# Reading a minibinder's interface with a TetR family regulator

The starting design is an 88-residue minibinder that lays its first helix, a loop and two strands against a mostly helical surface. Its target is a TetR family transcriptional regulator C-terminal domain-containing protein from Mycobacteroides abscessus. All structures and binding effects here come from computational prediction, not laboratory measurement.

Target sequence: QTELVLAAQPTLTQIDSMDGVEQWAQAILANHDVPGGPFGSMAAELKNDPAYQPALAAAFGQWQSLLADGLIRMQDRGHLDPHEDPQRLAAAVLATLHGGMLMGRATMDITVLRDSLEMALDSIRRALRD

Starting design: SDEERVEEILDMIESNLKELVKEEAPALASMLRPEDEVSIQATKPLPGGATLTIRLRIPNLRLTARITAKAGDVEKSREFEVDLRNPS

Computed backbone of the complex, before any changes:
């Protein structure tokens, strides 16, 4: 069941425009409290599961790769600045979201995650062509 | 007192955040290169007009956190640092 909750979101695999990026962001917020997920509250038994941290790291790596693929599709279609590095932009976006998740969990406040997500989206918006 | 409230908030948040950062350090380190930069800040209003601000920065794979709590005329901060490649 942990593997199912850590699976990539469908909206992430379909990104080819800024609209797709925004749909992905809404899906993150809608699913922020899924048990066992990177953005959800942790039940004590899942936190103590020795497989949890490796599964979480694998999920973020998968999300990073899929987001990078989406940014590449956007770049190929002329939406993203051709001088941007999609791999590095994806890494920065996912790290920003991860940091927002940590702050949100530490404070038990979803608005912290929402603000971090907006910061991550702004980095993509700044990379958009014209 | 406002002083006691500020210290209580800082104790709780520093403890929670430090533990979480150390737990997630391998994942963060796997995402980033030393030249990548991440800077995130959030401010959260608290009951009674108090506020909490957290700023995270990750230069060169070293996460620094600054936590600031304010209640009334009292404002205090705490900082900690975690090397994401060697978090313990």
């Amino acid at each position: 069941q942990t593997e199912l909750v850590l699976a990539a979101q469908p909206t992430l695999t379909q990104i080819d425009s800024m609209d797709g990026v925004e749909q992905w962001a809404q899906a993150i917020l809608a699913n922020h409290d899924v048990p066992g997920g990177p953005f959800g509250s942790m039940a004590a038994e899942l936190k103590n599961d020795p497989a949890y941290q490796p599964a979480l790291a694998a999920a973020f790596g998968q999300w990073q790769s899929l987001l990078a693929d989406g940014l590449i599709r956007m770049q190929d279609r002329g939406h993203l600045d051709p001088h941007e590095d999609p791999q590095r932009l994806a890494a920065a976006v996912l790290a920003t979201l991860h940091g927002g998740m940590l702050m949100g969990r530490a404070t038990m406040d979803i608005t912290v995650l929402r603000d971090s997500l907006e910061m991550a989206l702004d980095s993509i918006r700044r990379a958009l062509r014209d | 007192s406002d002083e006691e409230r500020v210290e209580e908030i800082l104790d709780m948040i520093e403890s929670n955040l430090k533990e979480l950062v150390k737990e997630e350090a391998p994942a963060l380190a796997s995402m980033l290169r030393p030249e990548d930069e991440v800077s995130i800040q959030a401010t959260k209003p608290l009951p009674g007009g108090a506020t909490l601000t957290i700023r995270l920065r990750i230069p060169n794979l070293r996460l620094t956190a600054r936590i600031t709590a304010k209640a009334g005329d009292v404002e205090k901060s705490r900082e900690f640092e975690v090397d994401l490649r060697n978090p313990s």

The binder's helix runs past the target's Ala106, Leu102 and His98, while its strands cover Gly99, Met103 and Val112. Salt bridges reach the target's Lys47, Arg88, Arg105 and Asp109. Each mutant carries one binder replacement and is compared with the working design, the best so far.

## L28F

Problem: Can we order L28F without worrying about losing binding?

Solution: Yes, binding is predicted to improve. The binder's helical Leu28 rests against the target's His98, and phenylalanine extends that contact to Gly99 and Leu102. Glycine has no side chain, so it probably leaves room for a broad ring. Although the binder's Leu17 loses touch with Leu102, this mutant becomes the working design.

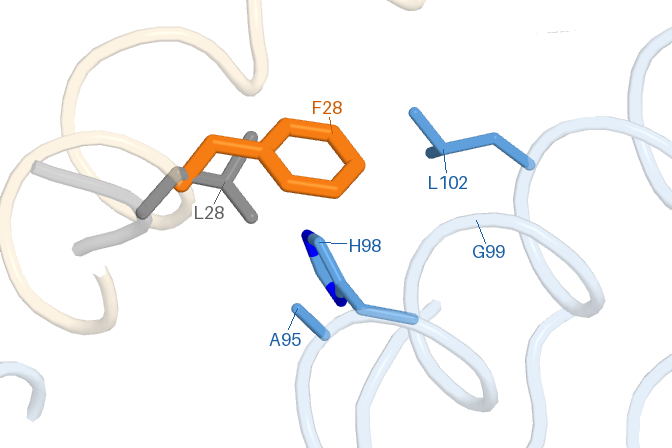
L28F beside the target's His98, Gly99 and Leu102, with the old side chain gray, the new one orange and target residues blue. In every panel, a dashed line is a polar contact in that particular model; the discussion ignores those that don't recur across predictions.

## L52S

Problem: Relative to the working design, would L52S raise or lower binding?

Solution: Lower it, the prediction says. The binder's Leu52, on the second strand, only grazes the target's Thr107, and serine makes no lasting contact. So small a loss hardly explains the result; leucine may help support the binder's own fold. Leu52 stays.

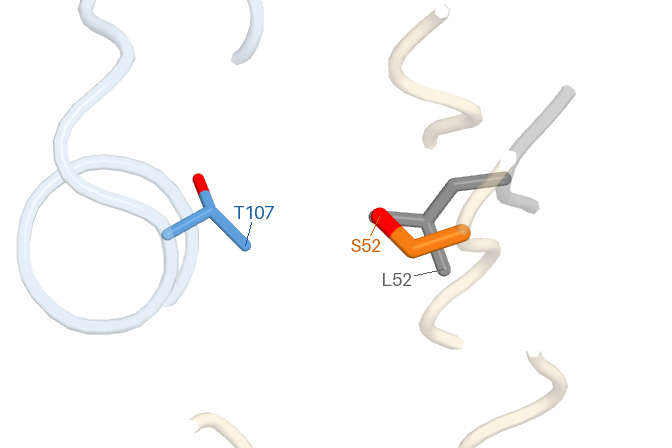
L52S beside the target's Thr107.

## I40Y

Problem: Plainly, does I40Y help or harm binding?

Solution: It harms predicted binding greatly. On the binder's first strand, Ile40 lies against the target's Thr96, Gly99, Met103 and Ser116. Tyrosine gives up Thr96 and Ser116, reaches Gly100 and Met119, and hydrogen-bonds to Gly99's backbone. Elsewhere, the binder's Asn16 loses its hydrogen bond to the target's Ala106. Accommodating a hydroxyl on this largely nonpolar patch may cost more than the new bond repays. Ile40 stays.

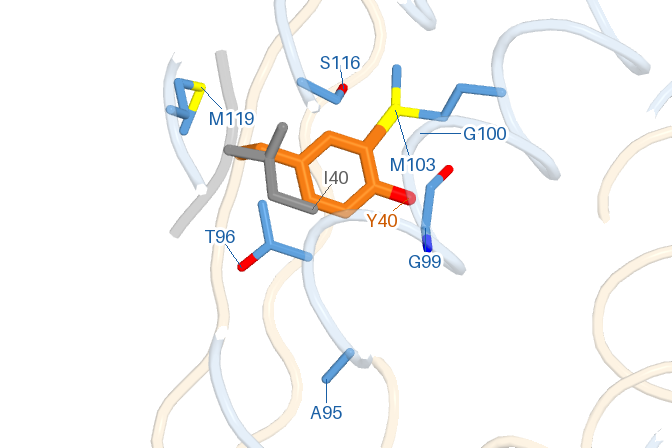
I40Y among the target's Thr96, Gly99, Gly100, Met103, Ser116 and Met119.

## I40L

Problem: Suppose we introduce I40L. What happens to binding?

Solution: Predicted binding stays put. Leucine keeps isoleucine's contacts with the target's Thr96, Gly99 and Met103, trading Ser116 for Met119. An equally large, equally greasy side chain apparently does the same job, and the working design keeps Ile40.

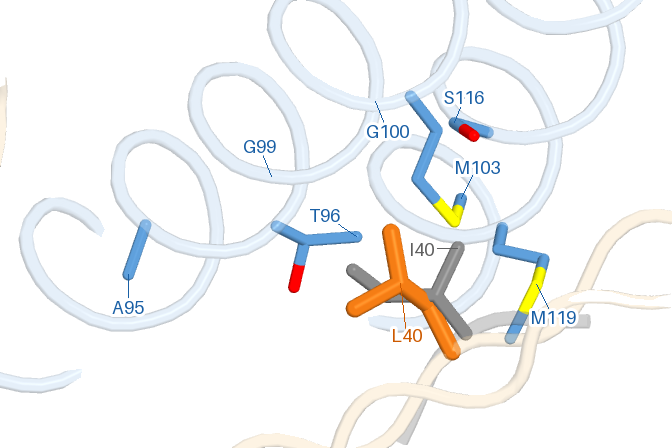
I40L among the target's Thr96, Gly99, Met103, Ser116 and Met119.

## K44Y

Problem: Can we order K44Y without putting binding at risk?

Solution: No, binding is expected to drop sharply. The binder's Lys44, on the first strand, forms a salt bridge with Asp109 in a target loop. Tyrosine still touches Asp109 and adds Thr107 and Val112, but it has no positive charge. The extra contact seems a poor exchange for the ion pair, and Lys44 stays.

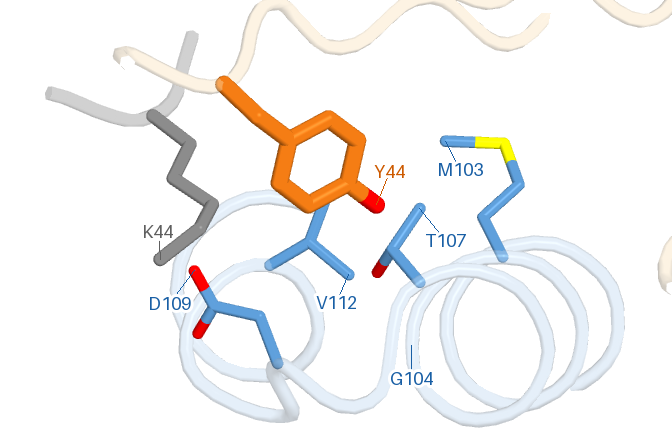
K44Y beside the target's Thr107, Asp109 and Val112.

## T43R

Problem: Would T43R be expected to raise or lower binding?

Solution: Neither; predicted binding is about the same. The binder's Thr43, on the same strand, hydrogen-bonds through its backbone to the target's Asp115. Arginine keeps that bond without forming a salt bridge, which suggests the side chain matters little here. Thr43 is retained.

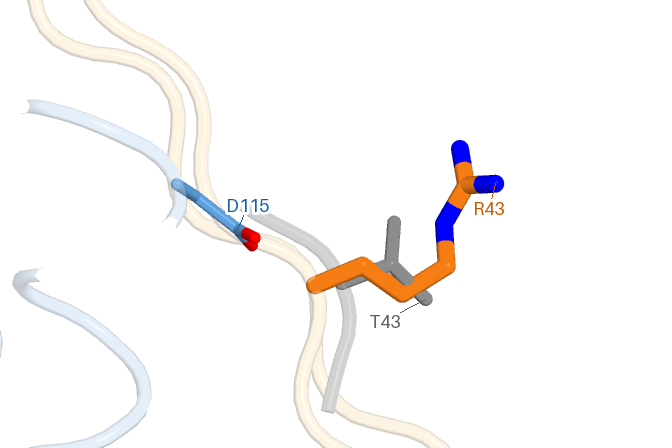
T43R beside the target's Asp115.

## K44M

Problem: Is K44M a help or a harm?

Solution: A harm, by prediction. Methionine is long and flexible like lysine, but neutral. It leaves the target's Asp109 and settles against Thr107 and Val112. Both replacements at this binder position lose the salt bridge, which strengthens the inference that charge matters. Lys44 remains.

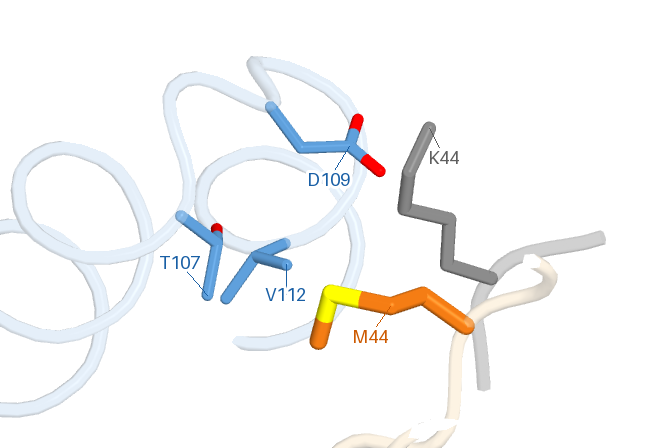
K44M beside the target's Thr107, Asp109 and Val112.

## F28Y

Problem: If we introduce F28Y, what becomes of binding?

Solution: Modelled binding holds level. Tyrosine preserves the ring's contacts with the target's His98, Gly99 and Leu102, and hydrogen-bonds to the backbones of Ala95 and Gly99. Meanwhile, the binder's Glu24 and Ala27 lose their snug fit against His98. The new bonds may merely offset the cost of taking a hydroxyl out of water. Phe28 stays.

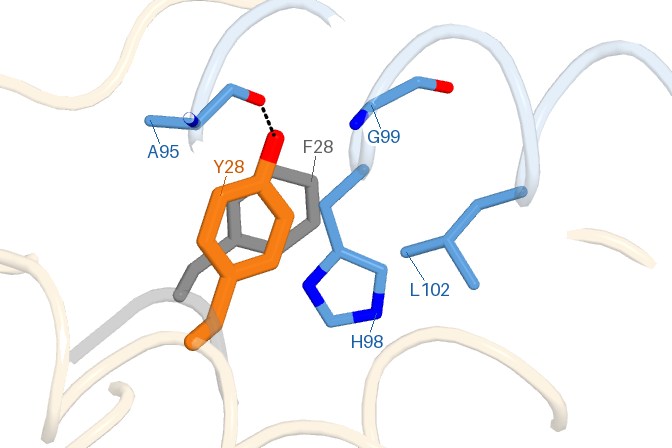
F28Y beside the target's Ala95, His98, Gly99 and Leu102.

## A42E

Problem: Can we order A42E without fear of losing binding?

Solution: No, predicted binding drops. The binder's Ala42, on the first strand, sits against the target's Val112 and Asp115. Glutamate adds contact with Met103 but brings its negative charge close to Asp115. Repulsion is the likely explanation, and Ala42 is kept.

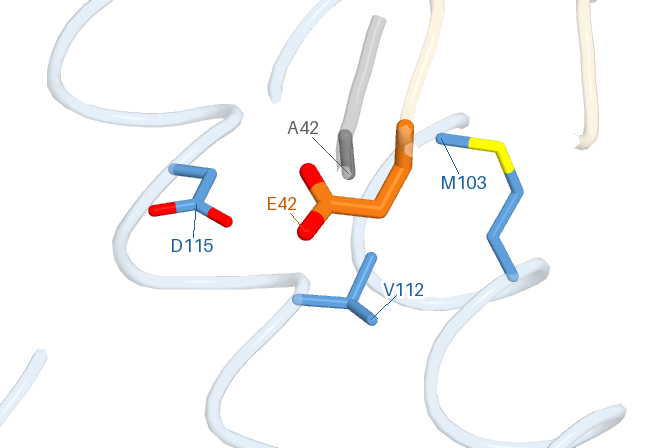
A42E beside the target's Met103, Val112 and Asp115.

## M31I

Problem: Against the working design, does M31I raise or lower binding?

Solution: It is predicted to raise it. At the end of the binder's helix, Met31 meets the target's Phe60, Leu94, Ala95 and His98. Isoleucine exchanges His98 for Gln64 and Ala91, and its backbone hydrogen-bonds to Arg88. The binder's Glu24 also gains a hydrogen bond to the target's Tyr52. A compact, branched side chain may fill this hydrophobic hollow better and reseat the helix. The working design now carries L28F/M31I.

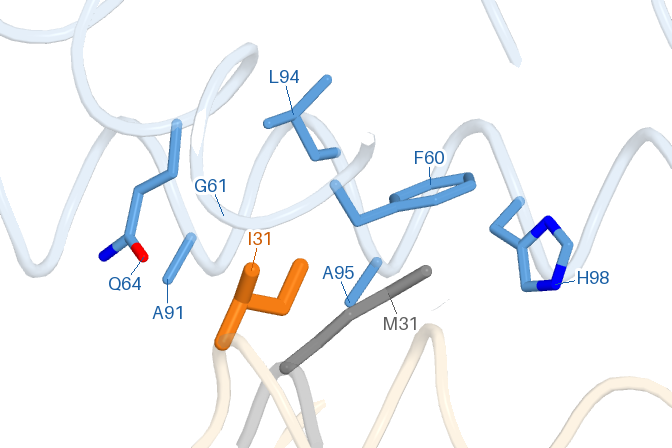
M31I among the target's Phe60, Gln64, Ala91, Leu94, Ala95 and His98.

## I54L

Problem: In plain terms, does I54L help or harm?

Solution: Neither, really, in the prediction. The binder's Ile54, on the second strand, leans on the target's Met103. Leucine does likewise and also reaches Thr107. Either aliphatic shape seems adequate to cover the methionine, so Ile54 stays.

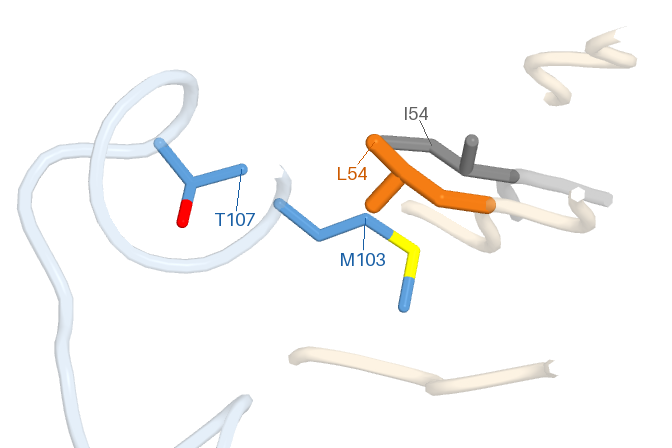
I54L beside the target's Met103 and Thr107.

## F28Y

Problem: Suppose we introduce F28Y with Ile31 now in place. What happens?

Solution: Predicted binding decreases. Phe28 now touches the target's Ala95, His98, Gly99 and Leu102. Tyrosine hydrogen-bonds to Gly99's backbone, but the bond to Ala95 seen earlier is absent, and the binder's Ala27 loses contact with His98. The hydroxyl may be less well compensated here: a replacement that is neutral in one setting can be costly in another. Phe28 remains.

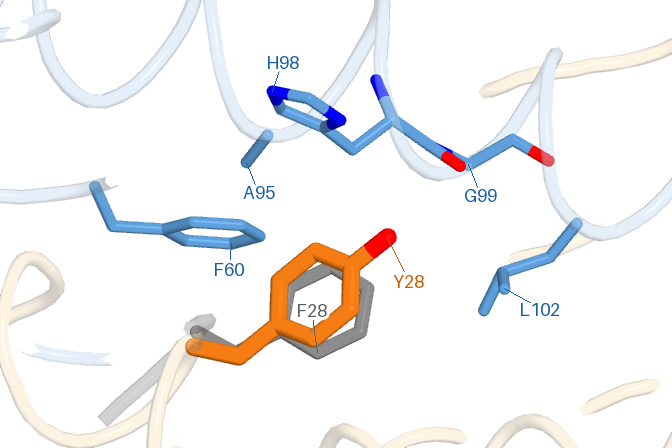
F28Y among the target's Phe60, Ala95, His98, Gly99 and Leu102.

## V21N

Problem: Can we order V21N and count on keeping binding?

Solution: No, binding is predicted to fall steeply. Valine and asparagine at this position in the binder's helix both just brush the target's Leu102, so the contacts do not explain the loss. A polar amide may disturb the hydrophobic packing that holds the helix in place. Val21 stays.

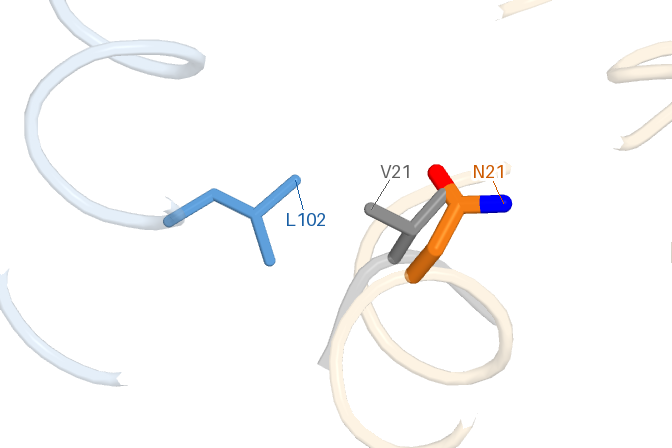
V21N beside the target's Leu102.

## D36V

Problem: Should D36V raise or lower binding relative to the working design?

Solution: Lower it, and by a large predicted margin. Asp36, in the binder's loop, forms a salt bridge with the target's Arg88, whereas valine touches only Ala92. The binder's Glu24 and Ala27 also lose close contact with His98. The ion pair plausibly anchors this end of the interface, and Asp36 is retained.

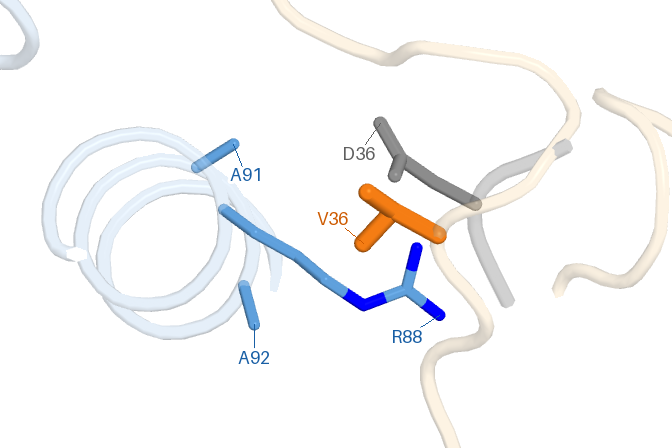
D36V beside the target's Arg88, Ala91 and Ala92.

## I31A

Problem: Put simply, does I31A help or harm binding?

Solution: It is predicted to harm it. Alanine gives up isoleucine's packing against the target's Phe60, Gln64, Ala91, Leu94 and Ala95, and its backbone hydrogen-bonds to Gln64 instead of Arg88. The binder's Ala27 and Ser30 lose contacts too. A methyl group probably leaves the hollow underfilled, so Ile31 stays.

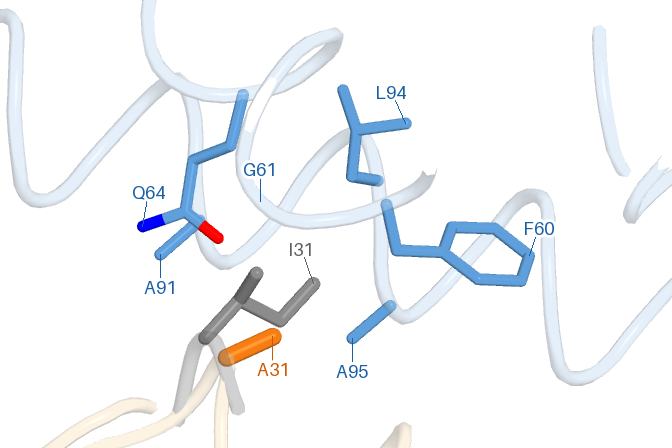
I31A among the target's Phe60, Gln64, Ala91, Leu94 and Ala95.

## I40F

Problem: What happens to binding if we introduce I40F?

Solution: It stays about where it is in the prediction. Phenylalanine keeps the target's Thr96, Gly99 and Met103 and adds Ala95 and Met119, while the binder's Phe28 loses Gly99. Since a ring is tolerated, tyrosine's hydroxyl looks the likelier cause of the I40Y result, though that mutant still carries Met31. Ile40 is kept.

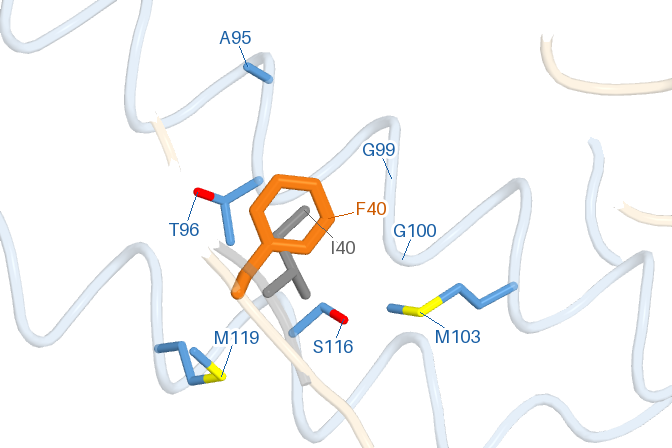
I40F among the target's Ala95, Thr96, Gly99, Met103 and Met119.

## P26A

Problem: Can we order P26A without sacrificing binding?

Solution: Yes, binding is expected to hold steady. Pro26, in the binder's helix, touches the target's Gln53, and so does alanine. Proline's rigid ring seems unnecessary for this contact, but removing it brings no clear gain, so Pro26 stays.

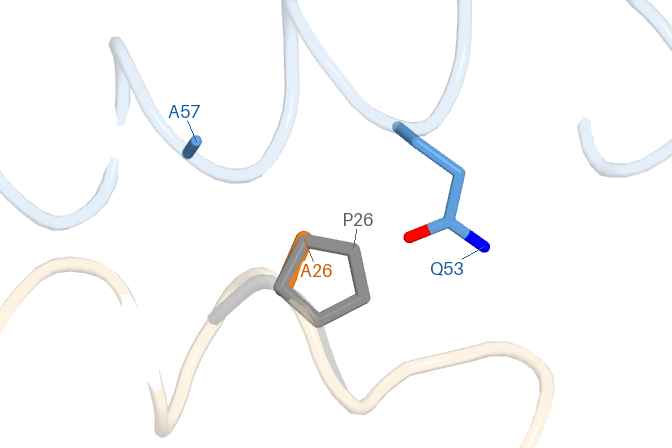
P26A beside the target's Gln53 and Ala57.

## What this target wants from a binder

The best design overall is L28F/M31I, with a confidently modelled interface and far better predicted binding than the starting design.

Final design: SDEERVEEILDMIESNLKELVKEEAPAFASILRPEDEVSIQATKPLPGGATLTIRLRIPNLRLTARITAKAGDVEKSREFEVDLRNPS

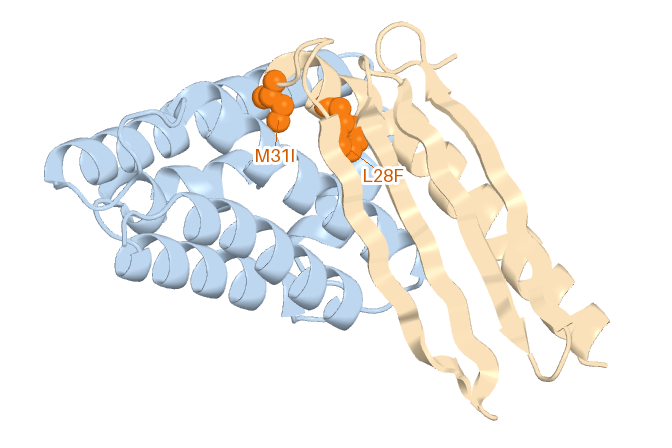
The whole final complex, with the target pale blue, the binder pale orange and the replaced side chains at positions 28 and 31 as orange spheres.

The predictions favor a hydrophobic center with complementary charges at its edges. On the binder's helix, they favor phenylalanine at 28, over the target's His98, Gly99 and Leu102, and isoleucine at 31, in the hollow by Phe60, Leu94 and Ala95. On the strands, position 40 accepts isoleucine, leucine or phenylalanine, and position 54 accepts isoleucine or leucine, both facing the target's Met103. At the edges, the binder's Asp36 pairs with the target's Arg88, and its Lys44 with Asp109. Binder positions 26 and 43 tolerate the replacements tried.

The predictions disfavor trading either of those salt bridges for nonpolar contact, placing an acid at binder position 42 beside the target's Asp115, or shrinking Ile31 to alanine. Tyrosine is costly at 40 and no better than phenylalanine at 28, despite its added hydrogen bonds. Finally, the predictions favor keeping the binder's Val21 and Leu52 hydrophobic, even though they scarcely meet the target.